Mutating a minibinder against calmodulin

The target was calmodulin: MSNEQNLTEEQISEFKEAFSLFDKDGDGSITTKELGIVMRSLGQNPTEAELQDMVNEVDADGNGTIDFPEFLAMMARKMKDVDSEEEIREAFKVFDKDGNGIISAAELRHVMTNLGEKLTDEEVDEMIREADVDGDGVIDYSEFVKMMLSK

The starting binder was: SIFSKSFYYFFKFKLAFKYLKAKEYMEENDKNDEELKELLEYYKKNIQFVWKALRKGGGNAVLFVIIFLFSWLAERKFKRIVKRKKKKKQ

Predicted structure:
């Protein structure tokens, strides 16, 4: 496990507030029942097996609960997973039909528009402008991924 | 922190790519599979929620946890569908 958890005291405090949404009793732990209650209040309908799987992924001692240190460790790991340059590069390959590491700005716009998201043209332009560093209408997605991760 | 703003942009892109990956799987395996159609609508609804929330300011730890739990549940559902379909092919 990497010890590059770069959580500030402010971020830890915010995660503690988030943890309290699940810890209804304030006893310092989250059960599958409490997780299920919160998920359902958010309009989700997880099965018991799904809830158990989620708890088991982080429950190191197998007692069926998540304490705050386990919760915080999970959040830190998942933040690093989102930072995985290799995973994002592989996802971009879906759009790189030639396999040359480049997609057009128009292709990126098309993908973002076709997700059914109501992004304004202005919002899409912002994303493309950040991705198209040279302003030449093509996107080197390895560079784009690195740029996103450095911000 | 270095990761706060770029993390939210990156998270936006990663959610979009997860939707497209599931859509590609459906088109390659069974365009009319109702279970996969329901999963794609679930992804789309949650992506729309996440885009709106992140646009308003990127949010806080509570928003991040909620977004992450939605994505995690969707991935569990997708993996179970794929595993089930592999069993039927045998």
């Amino acid at each position: 496990m990497s010890n590059e958890q770069n959580l500030t005291e402010e971020q830890i405090s915010e995660f503690k507030e988030a943890f309290s949404l699940f810890d209804k009793d304030g006893d310092g732990s989250i059960t599958t029942k409490e997780l299920g209650i919160v998920m359902r209040s958010l309009g989700q309908n997880p099965t018991e097996a799904e809830l158990q799987d989620m708890v088991n992924e982080v429950d190191a001692d197998g007692n069926g609960t998540i304490d705050f240190p386990e919760f915080l460790a999970m959040m830190a790991r998942k933040m690093k997973d989102v930072d995985s340059e290799e995973e994002i590069r592989e996802a971009f390959k879906v759009f790189d039909k030639d396999g040359n590491g480049i997609i057009s700005a128009a292709e990126l716009r098309h993908v973002m528009t076709n997700l059914g998201e109501k992004l304004t043209d202005e919002e899409v332009d912002e994303m493309i402008r950040e991705a198209d560093v040279d302003g030449d209408g093509v996107i080197d997605y390895s560079e784009f991924v690195k740029m996103m991760l450095s911000k | 922190s270095i990761f706060s703003k770029s993390f939210y942009y990156f998270f936006k892109f990663k959610l979009a790519f997860k939707y497209l990956k599931a859509k590609e799987y459906m088109e390659e395996n069974d365009k009319n599979d109702e279970e996969l159609k329901e999963l794609l609508e679930y992804y789309k609804k949650n992506i729309q929620f996440v885009w709106k929330a992140l646009r308003k300011g990127g949010g806080n730890a509570v928003l991040f946890v909620i977004i992450f739990l939605f994505s995690w549940l969707a991935e569990r559902k997708f993996k179970r569908i794929v595993k089930r379909k592999k069993k039927k092919k045998q």

All structures and outcomes were computed predictions, with nothing measured in a laboratory.

Mutant 1. Binder mutations Tyr42 to Leu and Lys77 to Arg were assessed together, and the predicted verdict was a gain. The starting binder had no reliable placement, whereas now Leu42 in its second helix lay against target Gln44, and Arg77 in its third formed a salt bridge with target Glu50 and a hydrogen bond to the Asn45 backbone. Arginine's broad guanidinium group suits such double duty, though neither mutation was tested alone. This mutant became the incumbent, the best design so far and the basis for further mutations.

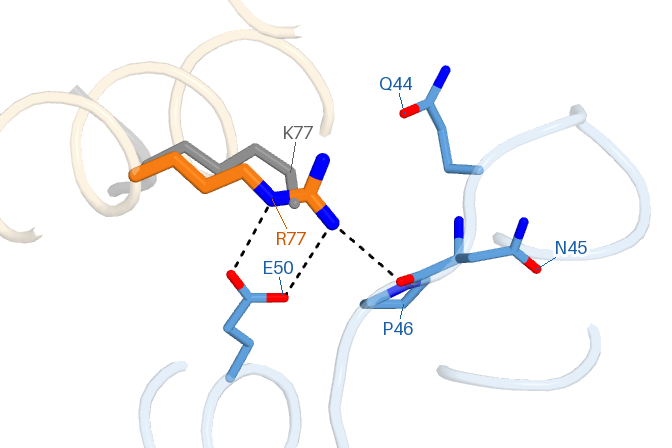
Binder Lys77 to Arg beside target Gln44, Asn45 and Glu50, with the old side chain gray, the new one orange and target residues blue. These views use one predicted model apiece and draw its polar contacts as dashes; the text follows the consensus of the predictions, so the two can differ.

Mutant 2. Ala61 to Arg with Phe64 to Ser left the predicted hold far looser than the incumbent's. In binder helix 3, Ala61 had rested on target Glu14 and Phe15, and Phe64 on target Phe15, Met75, Lys78 and Met79. No convincing complex remained, perhaps through crowding by arginine, loss of the aromatic ring, or both.

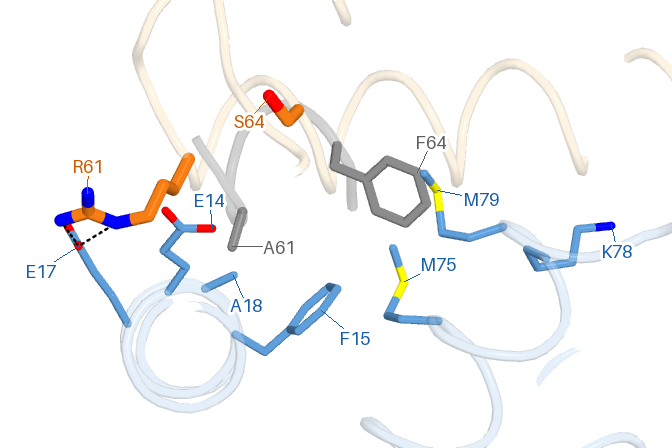
Binder Ala61 to Arg and Phe64 to Ser near target Glu14, Phe15, Met75 and Met79.

Mutant 3. Gln48 to Ser gave a binder predicted to be tighter, which became the incumbent. Either side chain at this helix 2 position only grazed target Glu117. The benefit may have been indirect, since binder Ser6, Lys45 and Asn46 gained hydrogen bonds to target Glu130, the Gly43 backbone and Gln44, respectively.

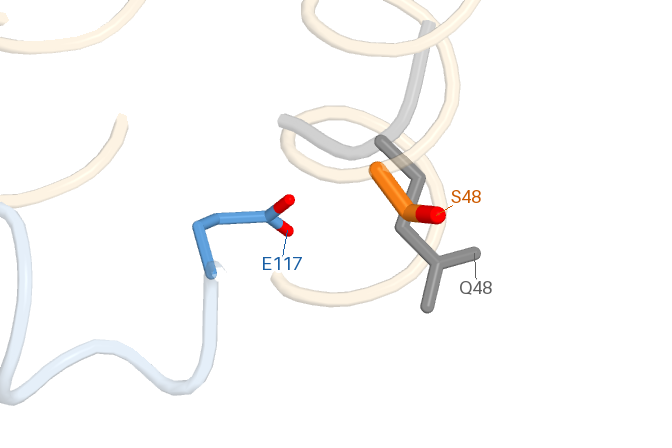
Binder Gln48 to Ser, superimposed beside target Glu117.

Mutant 4. Phe13 to Ile with Lys45 to Ala ranked below the incumbent in predicted binding. Phe13, in binder helix 1, had reached target Phe92, Leu108, Met112 and Phe144. The smaller isoleucine met Met127 and Phe144, probably filling this hydrophobic pocket less well. Binder Ala45 also lost the hydrogen bond to target Gly43, so either mutation could have been responsible.

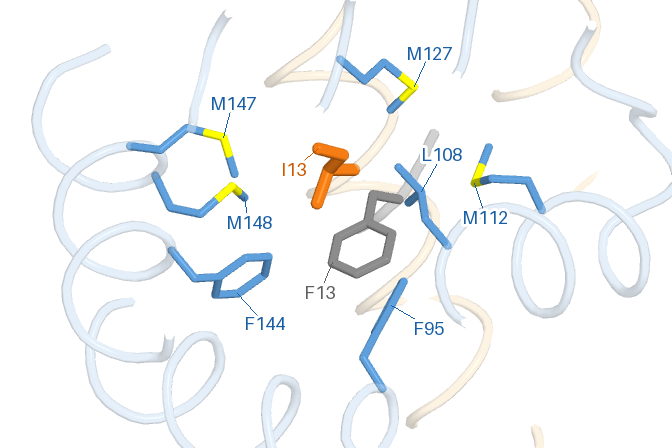
Binder Phe13 to Ile among target Leu108, Met112, Met127 and Phe144.

Mutant 5. Lys5 to Met with Phe49 to Met was predicted to weaken binding greatly. Lys5 in binder helix 1 had formed a salt bridge with target Glu126, while Phe49 in helix 2 had only brushed target Leu42. The mutant could not be placed reliably. Losing the charge pair was a plausible cause, but the two effects were not separated.

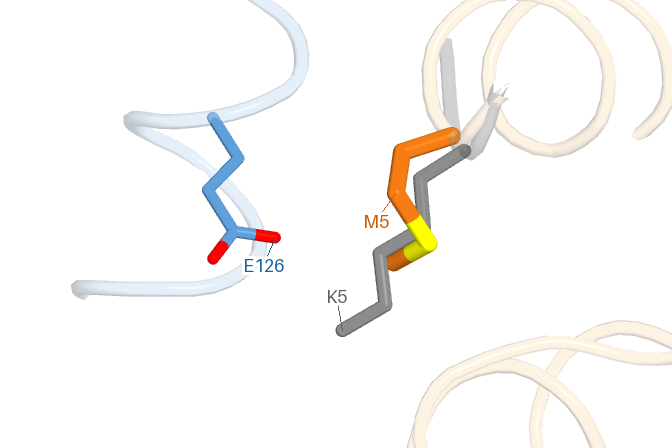
Binder Lys5 to Met, superimposed beside target Glu126.

Mutant 6. The binder bearing Arg77 to Gly was predicted to stick far worse than the incumbent. Glycine had no side chain to reach target Glu50 or the Asn45 backbone, and no dependable binding mode remained. This suggested that those polar contacts mattered, although glycine's flexibility may also have destabilized helix 3.

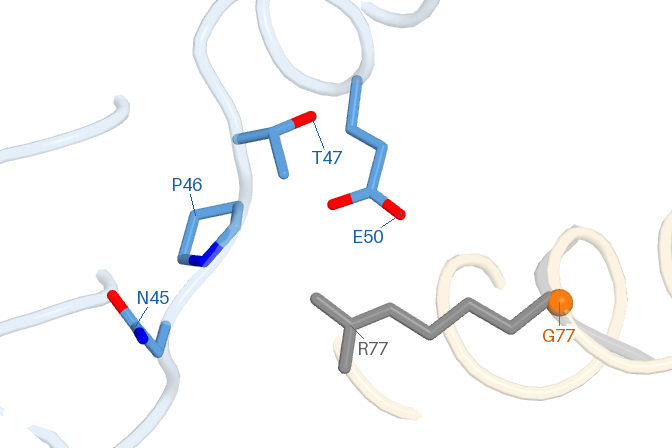
Binder Arg77 to Gly, superimposed near target Asn45 and Glu50.

Mutant 7. For Ile2 to Leu with Val62 to Ile, the computed verdict was a loss. In the binder's N-terminal loop, Leu2 kept target Gln11 but exchanged Glu10 and Glu14 for Met79. In helix 3, Ile62 touched target Ala18 and Leu21 just as valine had. Packing also shifted at binder Phe64 and Trp72, but the contacts offered no clear cause.

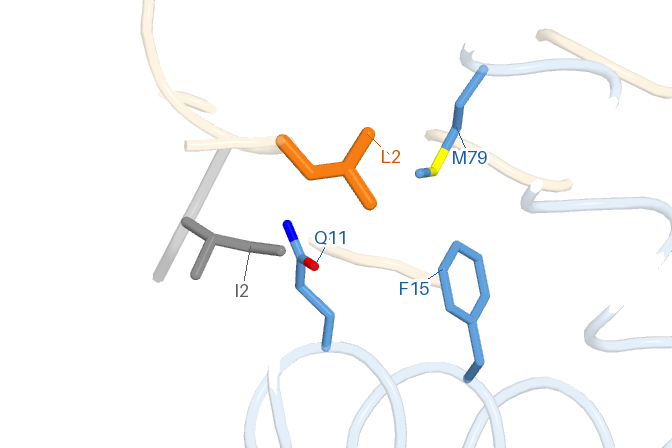
Binder Ile2 to Leu, superimposed near target Gln11, Phe15 and Met79.

Mutant 8. Phe64 to Asp with Trp72 to Ile left the modelled grip far looser, with no trustworthy placement. Aspartate brought a charge to the largely nonpolar patch around target Phe15, Met75 and Met79. Further along binder helix 3, Trp72 had covered target Asp53, Met54 and Glu57, giving Glu57 a hydrogen bond that isoleucine's side chain could not supply. Either change could have been costly.

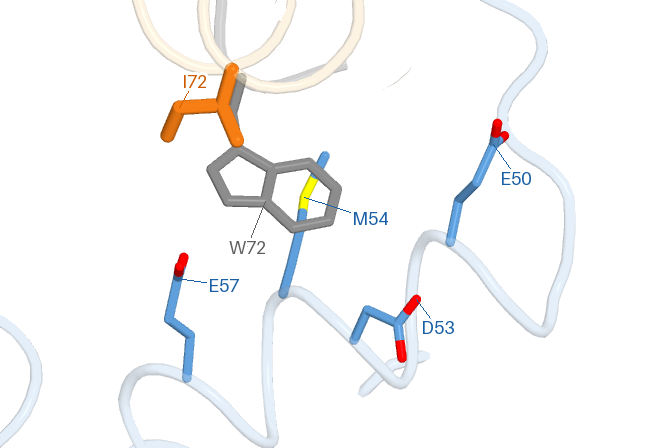
Binder Trp72 to Ile, superimposed near target Asp53, Met54 and Glu57.

Mutant 9. Tyr9 to Leu produced a binder expected to be tighter, and it became the incumbent. In helix 1, tyrosine had touched target Glu126 and Met127 and hydrogen-bonded to the former, whereas leucine lay against Met127 and Glu130. A compact, helix-favoring side chain was apparently worth more here than the hydrogen bond.

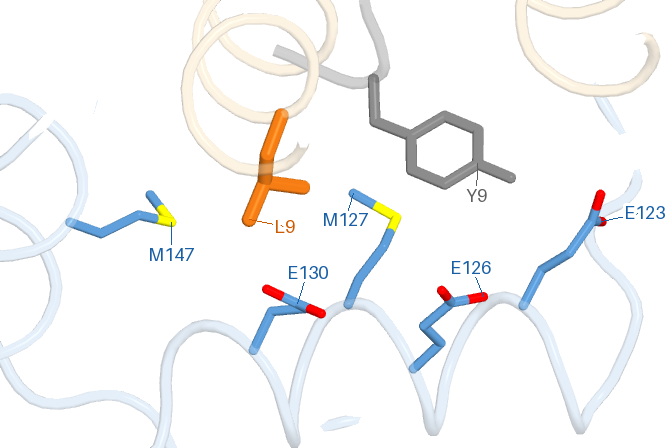
Binder Tyr9 to Leu beside target Glu126, Met127 and Glu130.

Mutant 10. Arg76 to Leu placed the binder below the incumbent in predicted affinity. Arginine, in helix 3, had formed a salt bridge with target Asp53. Leucine still touched Asp53 and added Met54, but binder Trp72 lost its own contact with Asp53. Nonpolar packing seemed a poor substitute for positive charge on this acidic surface.

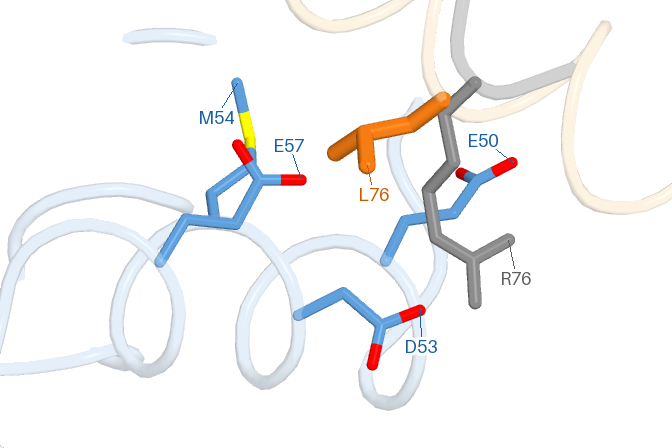
Binder Arg76 to Leu beside target Asp53 and Met54.

Mutant 11. Lys12 to Phe was expected to weaken binding sharply. Lysine, in binder helix 1, had only skimmed target Met127, yet the mutant had no reliable placement. So slight a contact did not explain the loss, though the rigid ring may have disturbed neighboring packing.

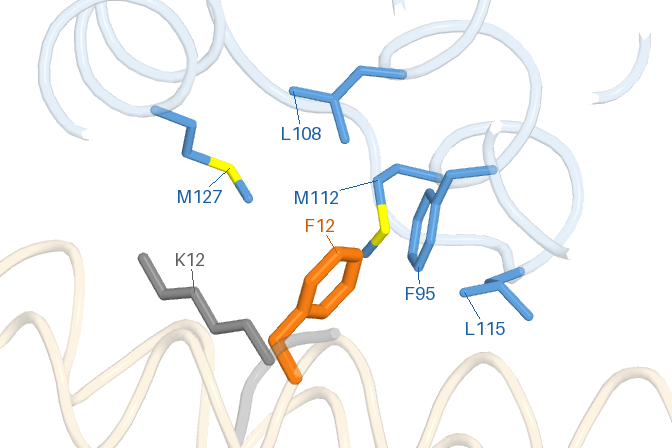
Binder Lys12 to Phe, superimposed near target Leu108, Met112 and Met127.

Mutant 12. The binder bearing Phe68 to Met was predicted to stick about as well as the incumbent, which was retained. This helix 3 position kept target Met75 and Lys78 but lost Met74. Flexible, nonpolar methionine appeared an adequate replacement for the ring.

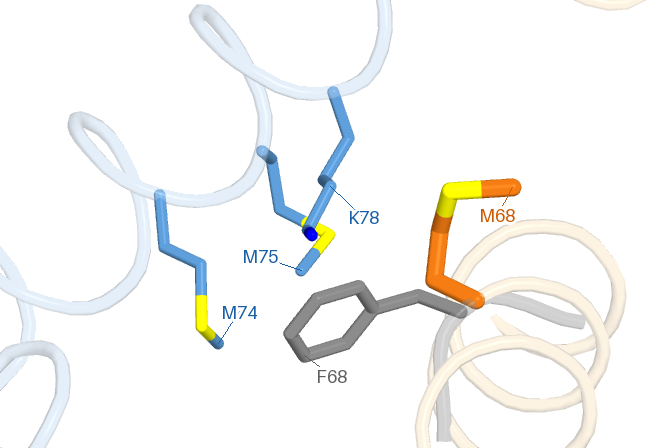
Binder Phe68 to Met beside target Met74, Met75 and Lys78.

Mutant 13. Phe17 to Ile and Trp72 to Val were assessed together, and the predicted verdict was a large loss. Phe17 in binder helix 1 had rested on target Glu90 and Ala91, while valine could not replace tryptophan's hydrogen bond to target Glu57. Both new residues were smaller and beta-branched, a shape less suited to helices, and either might explain why no credible complex emerged.

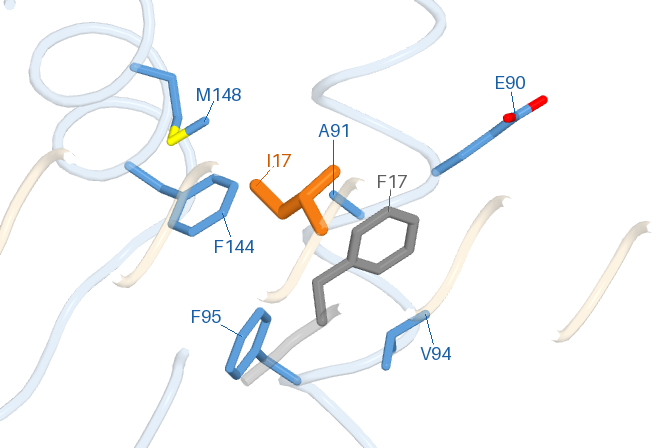
Binder Phe17 to Ile near target Glu90, Ala91 and Val94.

Mutant 14. Trp72 to Phe left the predicted hold far looser and the binder's placement uncertain. Phenylalanine preserved aromatic character but offered less surface to target Asp53, Met54 and Glu57, and no hydrogen bond donor. Tryptophan's size, its indole NH or both probably mattered, consistent with the earlier isoleucine and valine mutants.

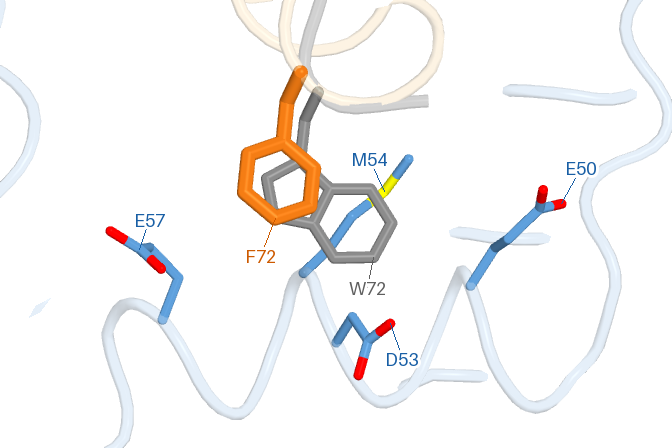
Binder Trp72 to Phe, superimposed near target Asp53, Met54 and Glu57.

Mutant 15. Phe10 to Tyr with Val62 to Lys yielded a binder modelled as tighter, which became the incumbent. In helix 1, Tyr10 kept target Met148, added Asp83 and Lys151, and hydrogen-bonded to Asp83, a natural partner for its hydroxyl. Binder Lys62 kept target Ala18 but lost Leu21, and binder Lys21 gained a salt bridge with target Glu90. Neither mutation could be credited alone.

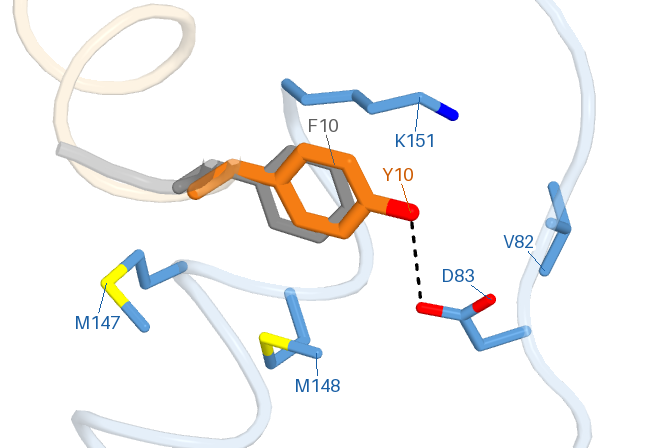
Binder Phe10 to Tyr beside target Asp83, Met148 and Lys151.

Mutant 16. Lys12 to Phe with Trp51 to Leu ranked far below the incumbent in computed binding. Binder Phe12 added target Leu108, Met112 and Leu115 to its Met127 contact, but neighboring binder Phe13 lost Met127. In helix 2, Leu51 kept target Met112 and Glu117 but no longer reached Leu119 or Met127. Since Phe12 had been damaging alone, the cost of Leu51 remained unknown.

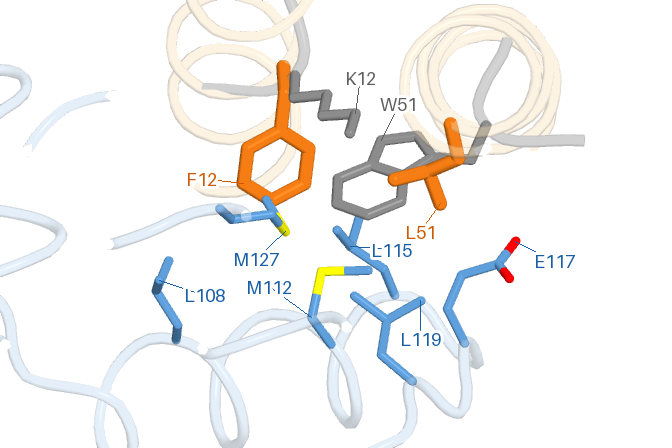
Binder Trp51 to Leu and Lys12 to Phe near target Met112, Glu117, Leu119 and Met127.

Mutant 17. Lys12 to Phe with Phe17 to Tyr was predicted to weaken binding greatly. Binder Tyr17 retained target Glu90, Ala91 and Val94, although binder Lys21 lost its salt bridge to Glu90. Phe12 again reached target Leu108, Met112 and Met127 while binder Phe13 lost Met127. Competition between the adjacent rings would fit every mutant carrying Phe12.

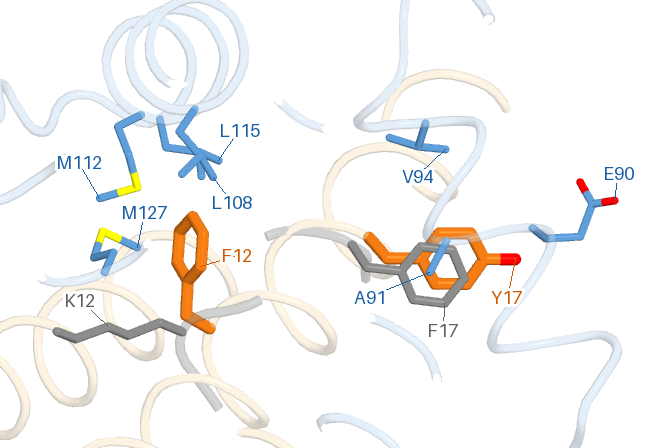
Binder Phe17 to Tyr and Lys12 to Phe near target Glu90, Val94, Met112 and Met127.

The best design was mutant 15, predicted to bind far better than the start. It carried Tyr9 to Leu, Phe10 to Tyr, Tyr42 to Leu, Gln48 to Ser, Val62 to Lys and Lys77 to Arg.

Its sequence was: SIFSKSFYLYFKFKLAFKYLKAKEYMEENDKNDEELKELLELYKKNISFVWKALRKGGGNAKLFVIIFLFSWLAERRFKRIVKRKKKKKQ

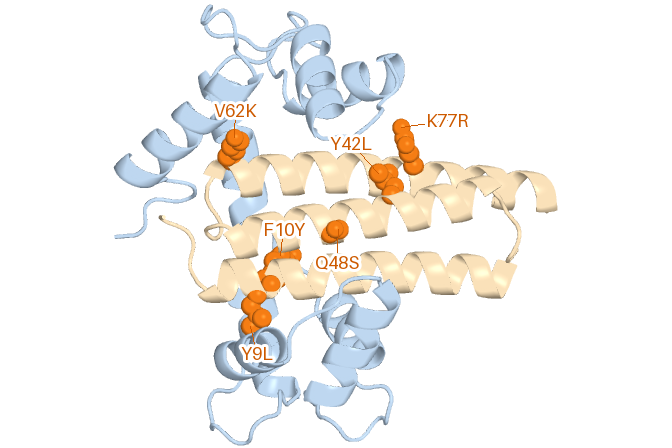
The final complex, with calmodulin pale blue, the binder pale orange and side chains that differ from the start as orange spheres.

The predictions favored large hydrophobic anchors bordered by polar partners. Binder Phe13 occupied the pocket around target Phe95, Leu108 and Phe144, binder Phe64 covered target Phe15, Met75 and Met79, and binder Trp51 lay over target Met112 and Leu119. Binder Trp72, packing on target Met54 and hydrogen-bonding to Glu57, had the most direct support. Nearby, arginines at binder positions 76 and 77 matched target Asp53 and Glu50.

Elsewhere on the binder, the predictions favored leucine at 9, serine at 48, and tyrosine at 10 together with lysine at 62, while 68 accepted phenylalanine or methionine. They argued against shrinking the aromatic anchors, removing positive charges that faced acidic target residues, and placing phenylalanine at 12, even where it made new contacts.